Fitting a helical minibinder to a bacterial HipA subdomain protein

A binder for this site must satisfy two kinds of chemistry at once. The target, a bacterial HipA N-terminal subdomain 1 domain-containing protein, offers helices rich in leucine and aromatic side chains beside loops that expose backbone groups and charges. Covering nonpolar surface releases water and is generally favorable, but a polar group buried along with it needs a new hydrogen bonding partner.

The target sequence is: MKKIGRVFFRDTYAGKIEQADGAYQFTYDPEYLDRVDSHPISLTLPLRRDPYVEKTMIPFFDGLIPEGWLLNLAVKNWKIDRRDRMTLLLTLCEDCIGAVKIVNVSEEN

The starting binder, 91 residues long, is: SEEDKISLEELERLLEIARKTRVIFEEVEKEADAAFESGTHTLETDLKDEKARNRWNHPVAWLRLRKKDGGKSLQNEAARELYEREAPKFL

The predicted pose of the binder on its target:
Amino acid sequence: MKKIGRVFFRDTYAGKIEQADGAYQFTYDPEYLDRVDSHPISLTLPLRRDPYVEKTMIPFFDGLIPEGWLLNLAVKNWKIDRRDRMTLLLTLCEDCIGAVKIVNVSEEN
Amino acid sequence: SEEDKISLEELERLLEIARKTRVIFEEVEKEADAAFESGTHTLETDLKDEKARNRWNHPVAWLRLRKKDGGKSLQNEAARELYEREAPKFL
């Protein structure tokens, strides 16, 4: 199953976060990059056309995932593997308050 | 099983965390928005704002997920009644 999140910065679609083939990838949307007023979703992820590719969840997004007691409660309650950072992100951070919003658009069968 | 559901005590703790972190987030948000609008934001202020948002978002995301599952994850009627009364204040 391929897991995909649409990433918005202050209500503007900025790009997508994906997990496939054992890698995590964030790609800015080309139209977002061409906007006159575009801003990086984080200063740790400067605007660029090439994807950010990592073997583990990209640090900015991993920082959105709860830790400690809240993570333990989530793992218990929804039986999510704590190592599955993408499922945690899409489940727990989908309706986050703040400048960055992630909407789960993964396919389910 | 019932032991995997959120108890009244756990929900009370979650709500308490949400109240405490809301104050911090609101202060950091005001500073971050002002810096963003004036073009004076820095990596340090962006990271501070992200940290404050994450501390607030975690309990709020929990409250929202309970709404999405129709309360199935809440252990009993008392927990559901507390959720229905208090959670909207954060949603």
């Amino acid at each position: 199953m391929k897991k995909i999140g649409r990433v918005f910065f202050r209500d503007t679609y900025a790009g997508k976060i994906e997990q496939a083939d054992g890698a995590y990838q964030f790609t800015y949307d080309p139209e977002y990059l061409d906007r006159v007023d575009s801003h990086p979703i984080s200063l740790t992820l400067p605007l660029r056309r090439d994807p950010y590719v990592e073997k583990t969840m990209i640090p900015f997004f991993d920082g959105l995932i709860p830790e400690g007691w809240l993570l333990n409660l989530a793992v218990k309650n929804w039986k999510i593997d704590r190592r599955d950072r993408m499922t945690l992100l899409l489940t727990l951070c989908e309706d986050c308050i703040g400048a960055v919003k992630i909407v789960n658009v993964s396919e389910e069968n | 099983s019932e032991e995997d559901k959120i108890s009244l005590e756990e929900l009370e703790r979650l709500l308490e965390i949400a109240r405490k972190t809301r104050v911090i987030f609101e202060e950091v948000e005001k500073e971050a928005d002002a810096a963003f609008e004036s073009g004076t934001h820095t990596l340090e202020t962006d990271l501070k704002d992200e940290k404050a948002r994450n501390r607030w978002n975690h309990p709020v995301a929990w409250l929202r997920l309970r709404k999405k599952d129709g309360g199935k994850s809440l252990q009993n009627e008392a927990a559901r009644e507390l959720y229905e009364r208090e959670a909207p204040k954060f949603l």

All structures and effects on binding described here are computed from a model of the complex, and none is measured. The binder meets the target mainly through two helices. The first passes target Trp69 and Ile97, and the second runs from target Leu43, past Phe60 and Leu64, to Trp78. Every mutation is in the binder, and each mutant is compared with the parent sequence, meaning the best design up to that point.

The mutation E50W leaves predicted affinity about the same. In the second helix, binder Glu50 hydrogen bonds to target Ser42 and rests against Phe60. Tryptophan gives up that bond but touches both Phe60 and Gly63, while binder Asp46 takes over as the partner of Ser42. These gains may offset the loss. The parent sequence is kept, as it is whenever a mutant brings no improvement.

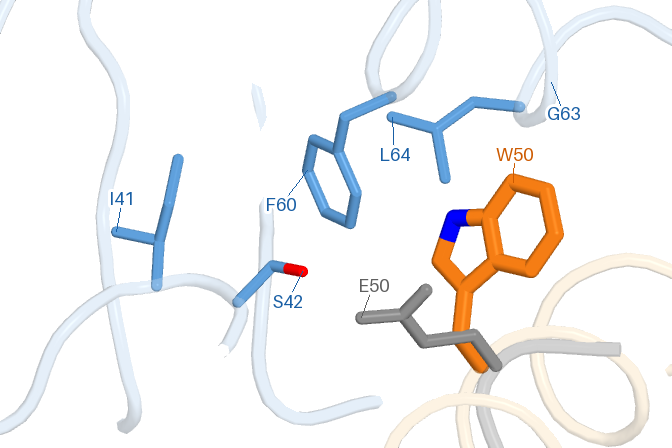
E50W is shown with target Ser42, Phe60 and Gly63, with the old side chain in gray, the new one in orange and target residues in blue. Throughout, dashed lines are the polar contacts of just the one model drawn; only those that persist from model to model count as bonds in the text.

With D33P, predicted affinity falls. Binder Asp33, in the first helix, forms a salt bridge with target Arg10. The mutant cannot be placed reliably on the target, so its contacts are unknown. Proline removes the charge, but it also lacks the backbone NH that a helix relies on, and distortion of the helix is a plausible cause.

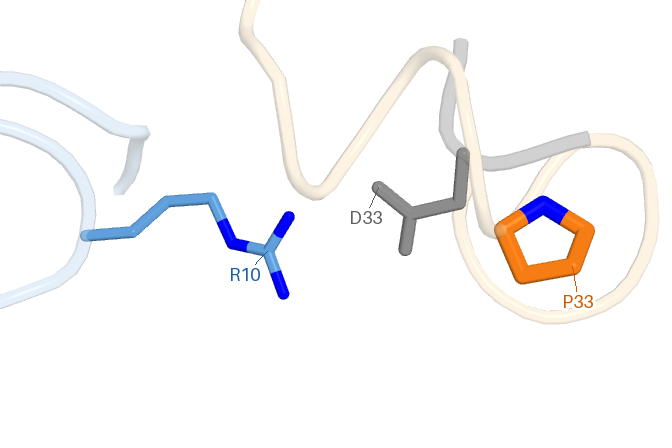
D33P is shown beside target Arg10.

N54Q is predicted to be harmless. Binder Asn54, in the second helix, hydrogen bonds to the backbone of target Gly63 and contacts Leu64. Glutamine carries the same amide one carbon farther out, and it stays against both residues without making the bond. That particular bond seems dispensable when the surface remains covered.

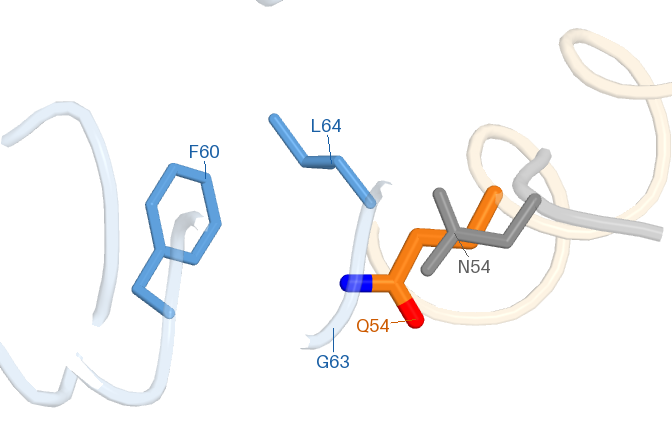
N54Q is shown with target Phe60, Gly63 and Leu64.

F36I makes little difference to predicted affinity. From the first helix, binder Phe36 lies against target Phe9, Arg10 and His39, whereas isoleucine finds no lasting partner. Binder Asp4 and Ile6 also lose touch with target Asn77, and binder Arg53 is no longer close to the like charge of target Arg10. Either the aromatic contact is worth little, or reduced repulsion makes up for it.

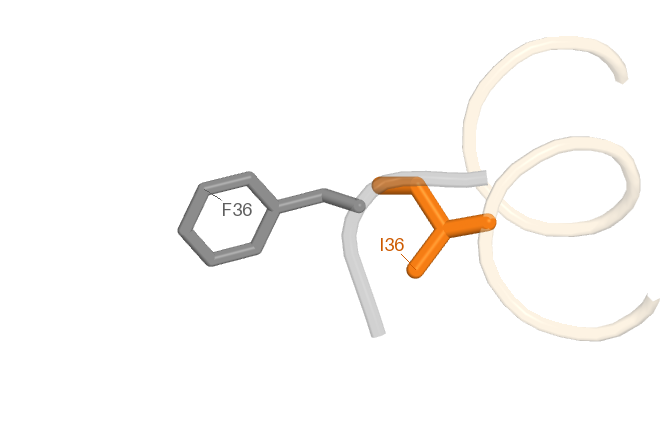
F36I is shown with the old binder laid onto the new pose and no target residue near enough to draw.

The double mutant W56F and R66I raises predicted affinity. Both positions lie in the second helix. Phe56 keeps the contact that tryptophan makes with target Ile97, while Ile66 loses the arginine's hydrogen bond to target Asn77 and its contact with Trp78. Nearby, binder Arg53 now meets target Ile97, and binder Trp62 bonds to the backbone of target Leu70. The helix may seat better, although neither mutation can be credited alone. The salt bridge from binder Asp33 disappears too, which suggests that the harm of D33P comes mostly from proline. Both W56F and R66I enter the parent sequence.

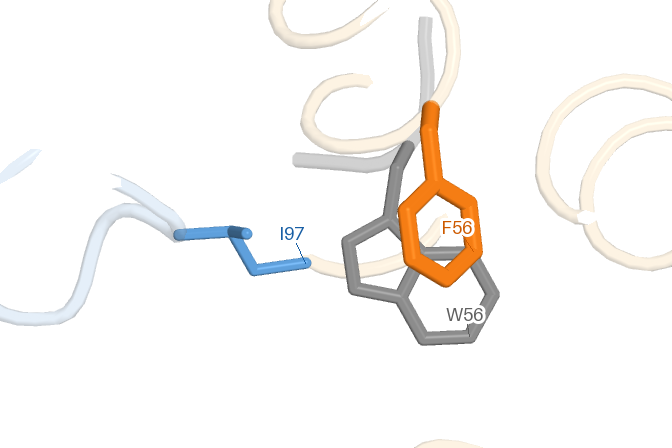
W56F is shown next to target Ile97.

Predicted affinity rises sharply with D49Y. Binder Asp49, in the second helix, has no consistent target contact, and tyrosine only grazes target Gly98. Binder His58 even loses its hydrogen bond to the backbone of target Leu64, so the contacts do not explain the gain. Removing a charge near the interface or stabilizing the helix might contribute. Tyr49 is carried forward.

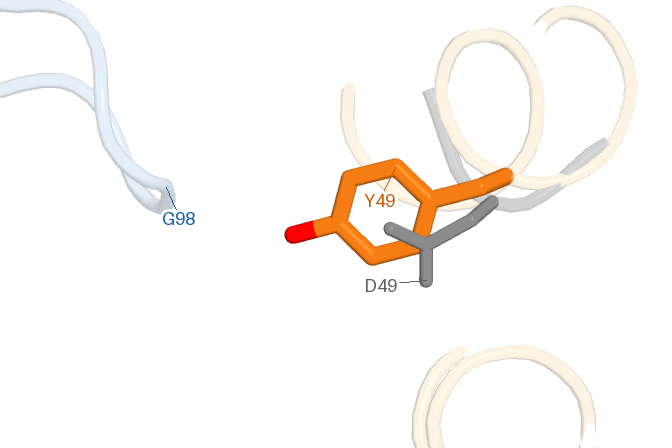
D49Y is shown near target Gly98.

K68S is predicted to be harmful. Near the end of the second helix, binder Lys68 forms a salt bridge with target Glu94. The short, neutral serine holds no target contact, and binder Leu65 also parts from target Thr91. A long, positive side chain appears to suit this acidic loop.

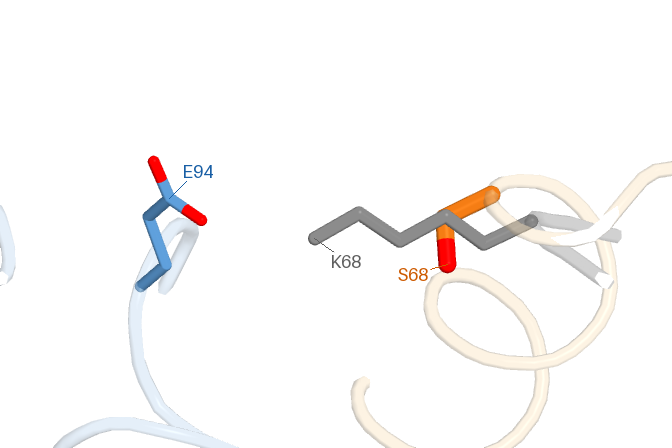
K68S is shown with target Glu94.

P59W causes a large fall in predicted affinity. Binder Pro59, within the second helix, sits just at the edge of target Leu70. Tryptophan lies against both Trp69 and Leu70, and binder His41 and His58 gain hydrogen bonds. However, binder Ile17, Leu47 and Leu65 lose their respective contacts with target Trp69, Thr44 and Thr91. Such scattered losses suggest that the bulky ring acts as a wedge and shifts the whole binder.

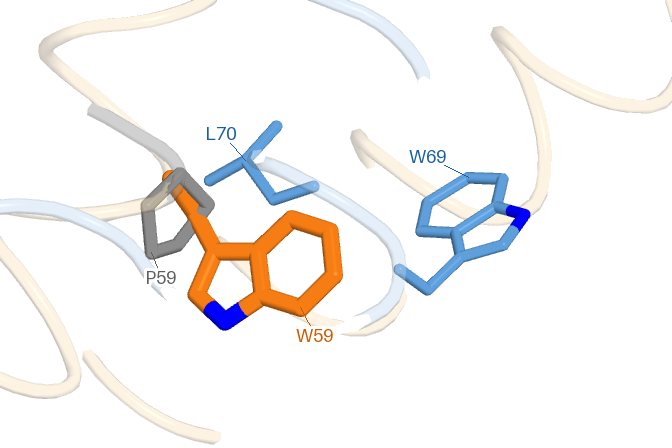
P59W is shown with target Trp69 and Leu70.

R53K lowers predicted affinity. Arginine and lysine at this second-helix position both touch target Ile97, and the charge is unchanged. Yet binder Phe25 leaves target Ile97, binder Leu47 leaves target Thr44, and binder Asp46 loses its bond to the backbone of target Leu43, although His58 of the binder regains a backbone bond. The broad, flat end of arginine may support the surrounding interface in a way that lysine cannot.

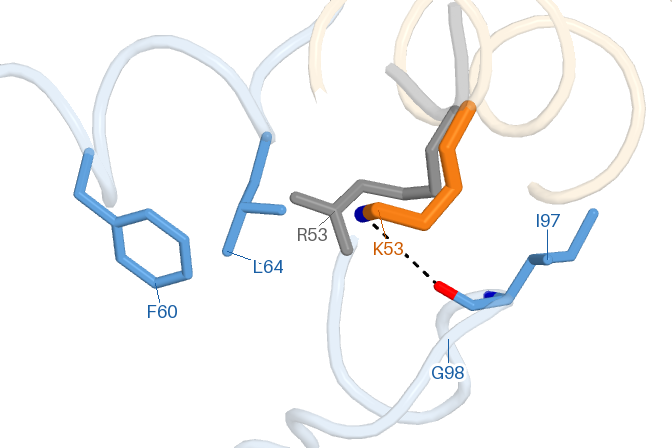
R53K is shown among target Phe60, Leu64, Ile97 and Gly98.

H58K is predicted to be very harmful. Binder His58, midway along the second helix, hydrogen bonds to the backbone of target Gly63 and Ile65 and fits against Ile65 and Pro66. Lysine preserves all of this and adds a salt bridge to target Glu67, so the contacts alone do not account for the result. One possibility is that confining a flexible, charged chain against backbone costs much more than placing a compact, largely neutral ring there.

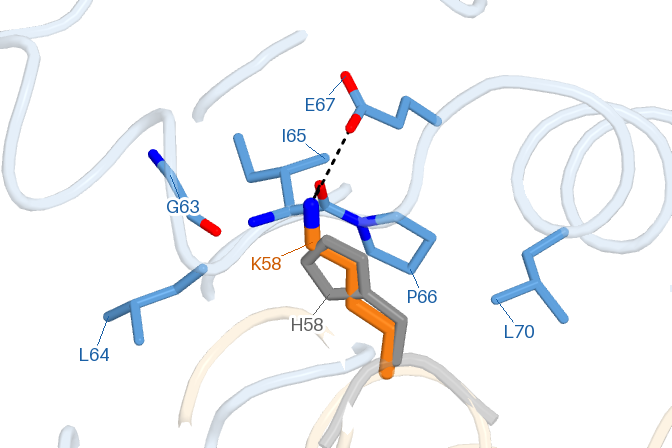
H58K is shown with target Gly63, Ile65, Pro66 and Glu67.

When D46Q and E50F are combined in the second helix, predicted affinity falls steeply. Gln46 retains the aspartate's contact and backbone hydrogen bond with target Leu43. Phe50 meets target Phe60 and Val100 but cannot bond to Ser42. The first helix gains some contacts, while binder Asn54 and His58 lose interactions with target Gly63, suggesting a disturbed center. Since tryptophan is tolerated at position 50 in an earlier parent sequence, an aromatic ring there is not a sufficient explanation, and the blame cannot be divided between the mutations.

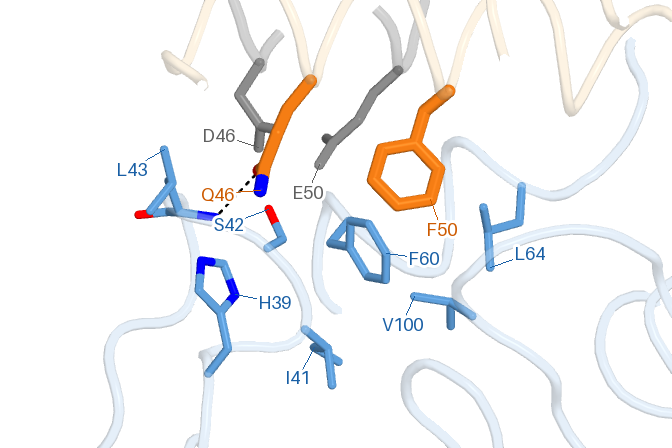
D46Q and E50F are shown with target Ser42, Leu43, Phe60 and Val100.

The pair A61G and R64K, also in the second helix, is predicted to be harmful. Position 61 only brushes target Leu92 as either alanine or glycine. Lys64 keeps the arginine's backbone hydrogen bond to target Asp95 and adds a salt bridge to it, but binder Trp62 loses its hold on target Leu70. Glycine may loosen the helix, though this mutant does not isolate its effect.

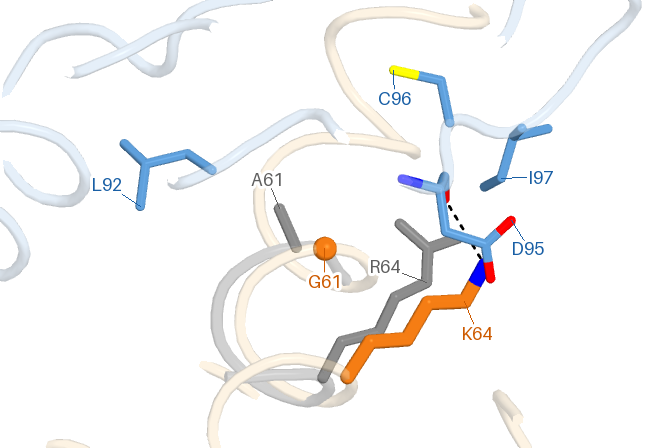
A61G and R64K are shown with target Leu92, Asp95, Cys96 and Ile97.

Predicted affinity drops with E10D and E50D, which shorten an acidic side chain in each helix. Binder Asp10 still touches target Trp69 but lacks the glutamate's salt bridge to Lys76. Binder Asp50 keeps both the bond to target Ser42 and the contact with Phe60. The backbone of binder Asp4 also loses its bond to target Asn77. Shorter reach at position 10 is a reasonable suspect, but either mutation could contribute.

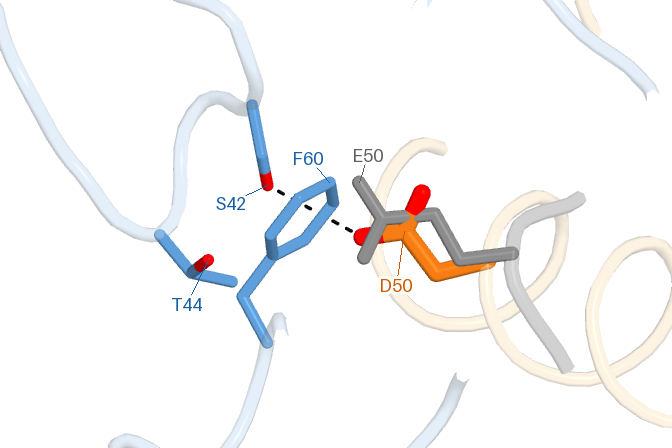
E50D is shown with target Ser42, Thr44 and Phe60.

L43S greatly reduces predicted affinity. At the start of the second helix, binder Leu43 rests against the target's own Leu43. Serine loses this nonpolar contact, and binder Asp46 loses its bond to the backbone of the same target residue. At the far end of the helix, binder Leu65 separates from target Thr91. The leucine pair probably anchors the helix.

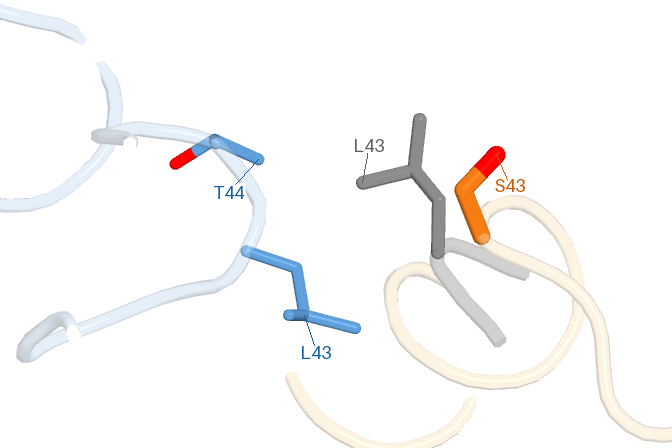
L43S is shown with target Leu43 and Thr44.

W62I is predicted to be very helpful. Binder Trp62, in the second helix, contacts target Leu70, Leu73, Ala74 and Trp78 and bonds to the Leu70 backbone. Isoleucine gives up that bond and Leu73 but keeps the other nonpolar partners. Around it, binder Glu10, Pro59 and Ile66 now reach target Leu73, Leu70 and Trp78, respectively. The smaller side chain seems to let its neighbors settle closer. Ile62 joins the parent sequence.

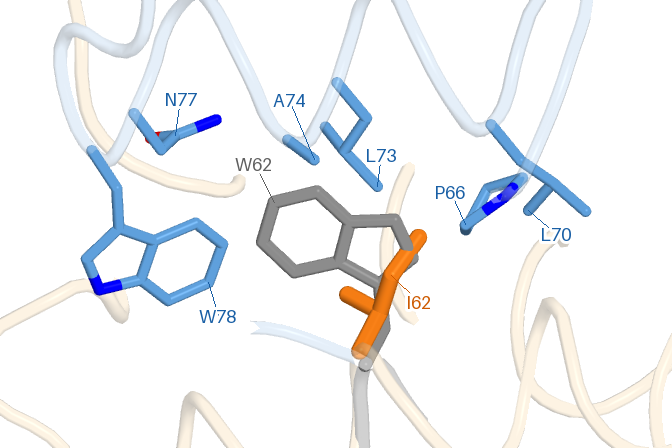
W62I is shown among target Leu70, Leu73, Ala74 and Trp78.

With F36S, predicted affinity is essentially unchanged. In this parent sequence, binder Phe36 makes only glancing contact with target His39, and serine makes none that persists. Together with F36I, this suggests that this spot on the first helix contributes little. Phe36 is retained.

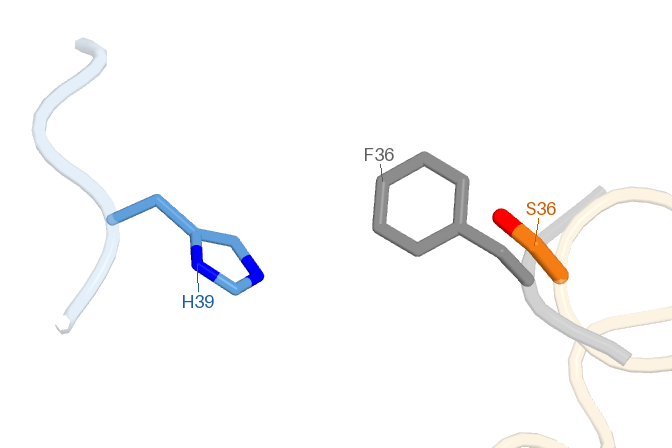
F36S is shown near target His39.

Combining N54T and L65F in the second helix lowers predicted affinity sharply. Thr54 loses the asparagine's backbone bond to target Gly63 and scarcely reaches Gly63 or Leu64. Phe65 keeps the leucine's contacts with target Trp78 and Thr91 and adds Leu92. Elsewhere, binder Ile6 comes away from target Trp78, and binder Glu50 from target Phe60. Glutamine at position 54 also lacks the hydrogen bond without evident cost, so poor coverage by threonine or crowding by phenylalanine is the likelier cause.

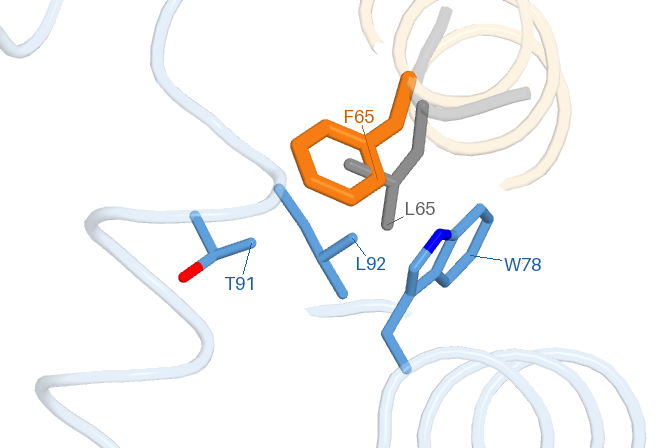
L65F is shown with target Trp78, Thr91 and Leu92.

The mutant carrying N57S and R64K is predicted to bind about as well as the parent sequence. In the second helix, Ser57 keeps the asparagine's contact and backbone bond with target Ile97, losing only Cys96. Lys64 preserves the backbone bond to target Asp95 and trades close packing for a salt bridge. Retaining these bonds may explain the tolerance. The result also points toward glycine as the problem in the A61G and R64K pair, although the parent sequences differ. Neither N57S nor R64K is carried forward.

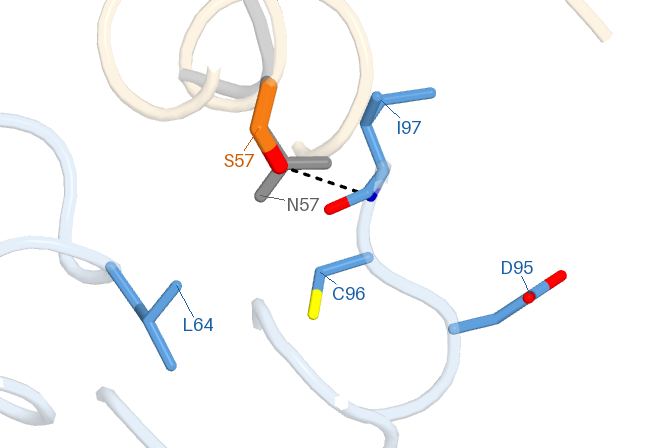
N57S is shown with target Leu64, Asp95, Cys96 and Ile97.

The best design of the series carries D49Y, W56F, W62I and R66I. Its predicted affinity is far above that of the starting binder, and its interface is modelled with confidence.

Its sequence is: SEEDKISLEELERLLEIARKTRVIFEEVEKEADAAFESGTHTLETDLKYEKARNRFNHPVAILRLIKKDGGKSLQNEAARELYEREAPKFL

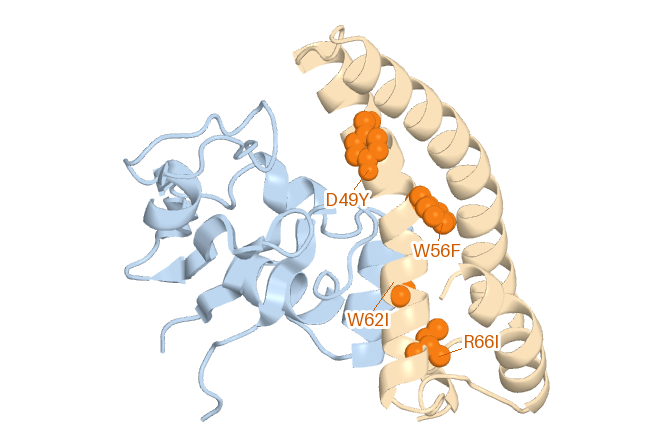
The whole final complex is shown with the target in pale blue, the binder in pale orange and the side chains that differ from the start as orange spheres.

For this target, the predictions favor a binder whose second helix carries most of the interface, with nonpolar side chains sized to fit. Binder Leu43 covers target Leu43 at one end, and a compact Ile62 sits among target Leu70, Ala74 and Trp78 toward the other. Tyrosine is strongly preferred to aspartate at binder position 49, for reasons the contacts leave open, and Phe56 and Ile66 are favored as a pair.

Among the binder's polar residues, the predictions favor histidine at 58 against the backbone of target Gly63 and Ile65, arginine at 53 beside target Ile97, and lysine at 68 near the acidic loop. Positions 57 and 64 accept a joint change that keeps their bonds to the target backbone, position 54 accepts either amide, and position 36 is permissive. The models disfavor proline at 33, serine at 43, tryptophan at 59, and lysine at 53 or 58. They also disfavor the pairs Gln46 with Phe50, Gly61 with Lys64, Asp10 with Asp50, and Thr54 with Phe65. Across the series, predicted affinity appears to depend more on how well the whole helix seats than on an added contact at any one position.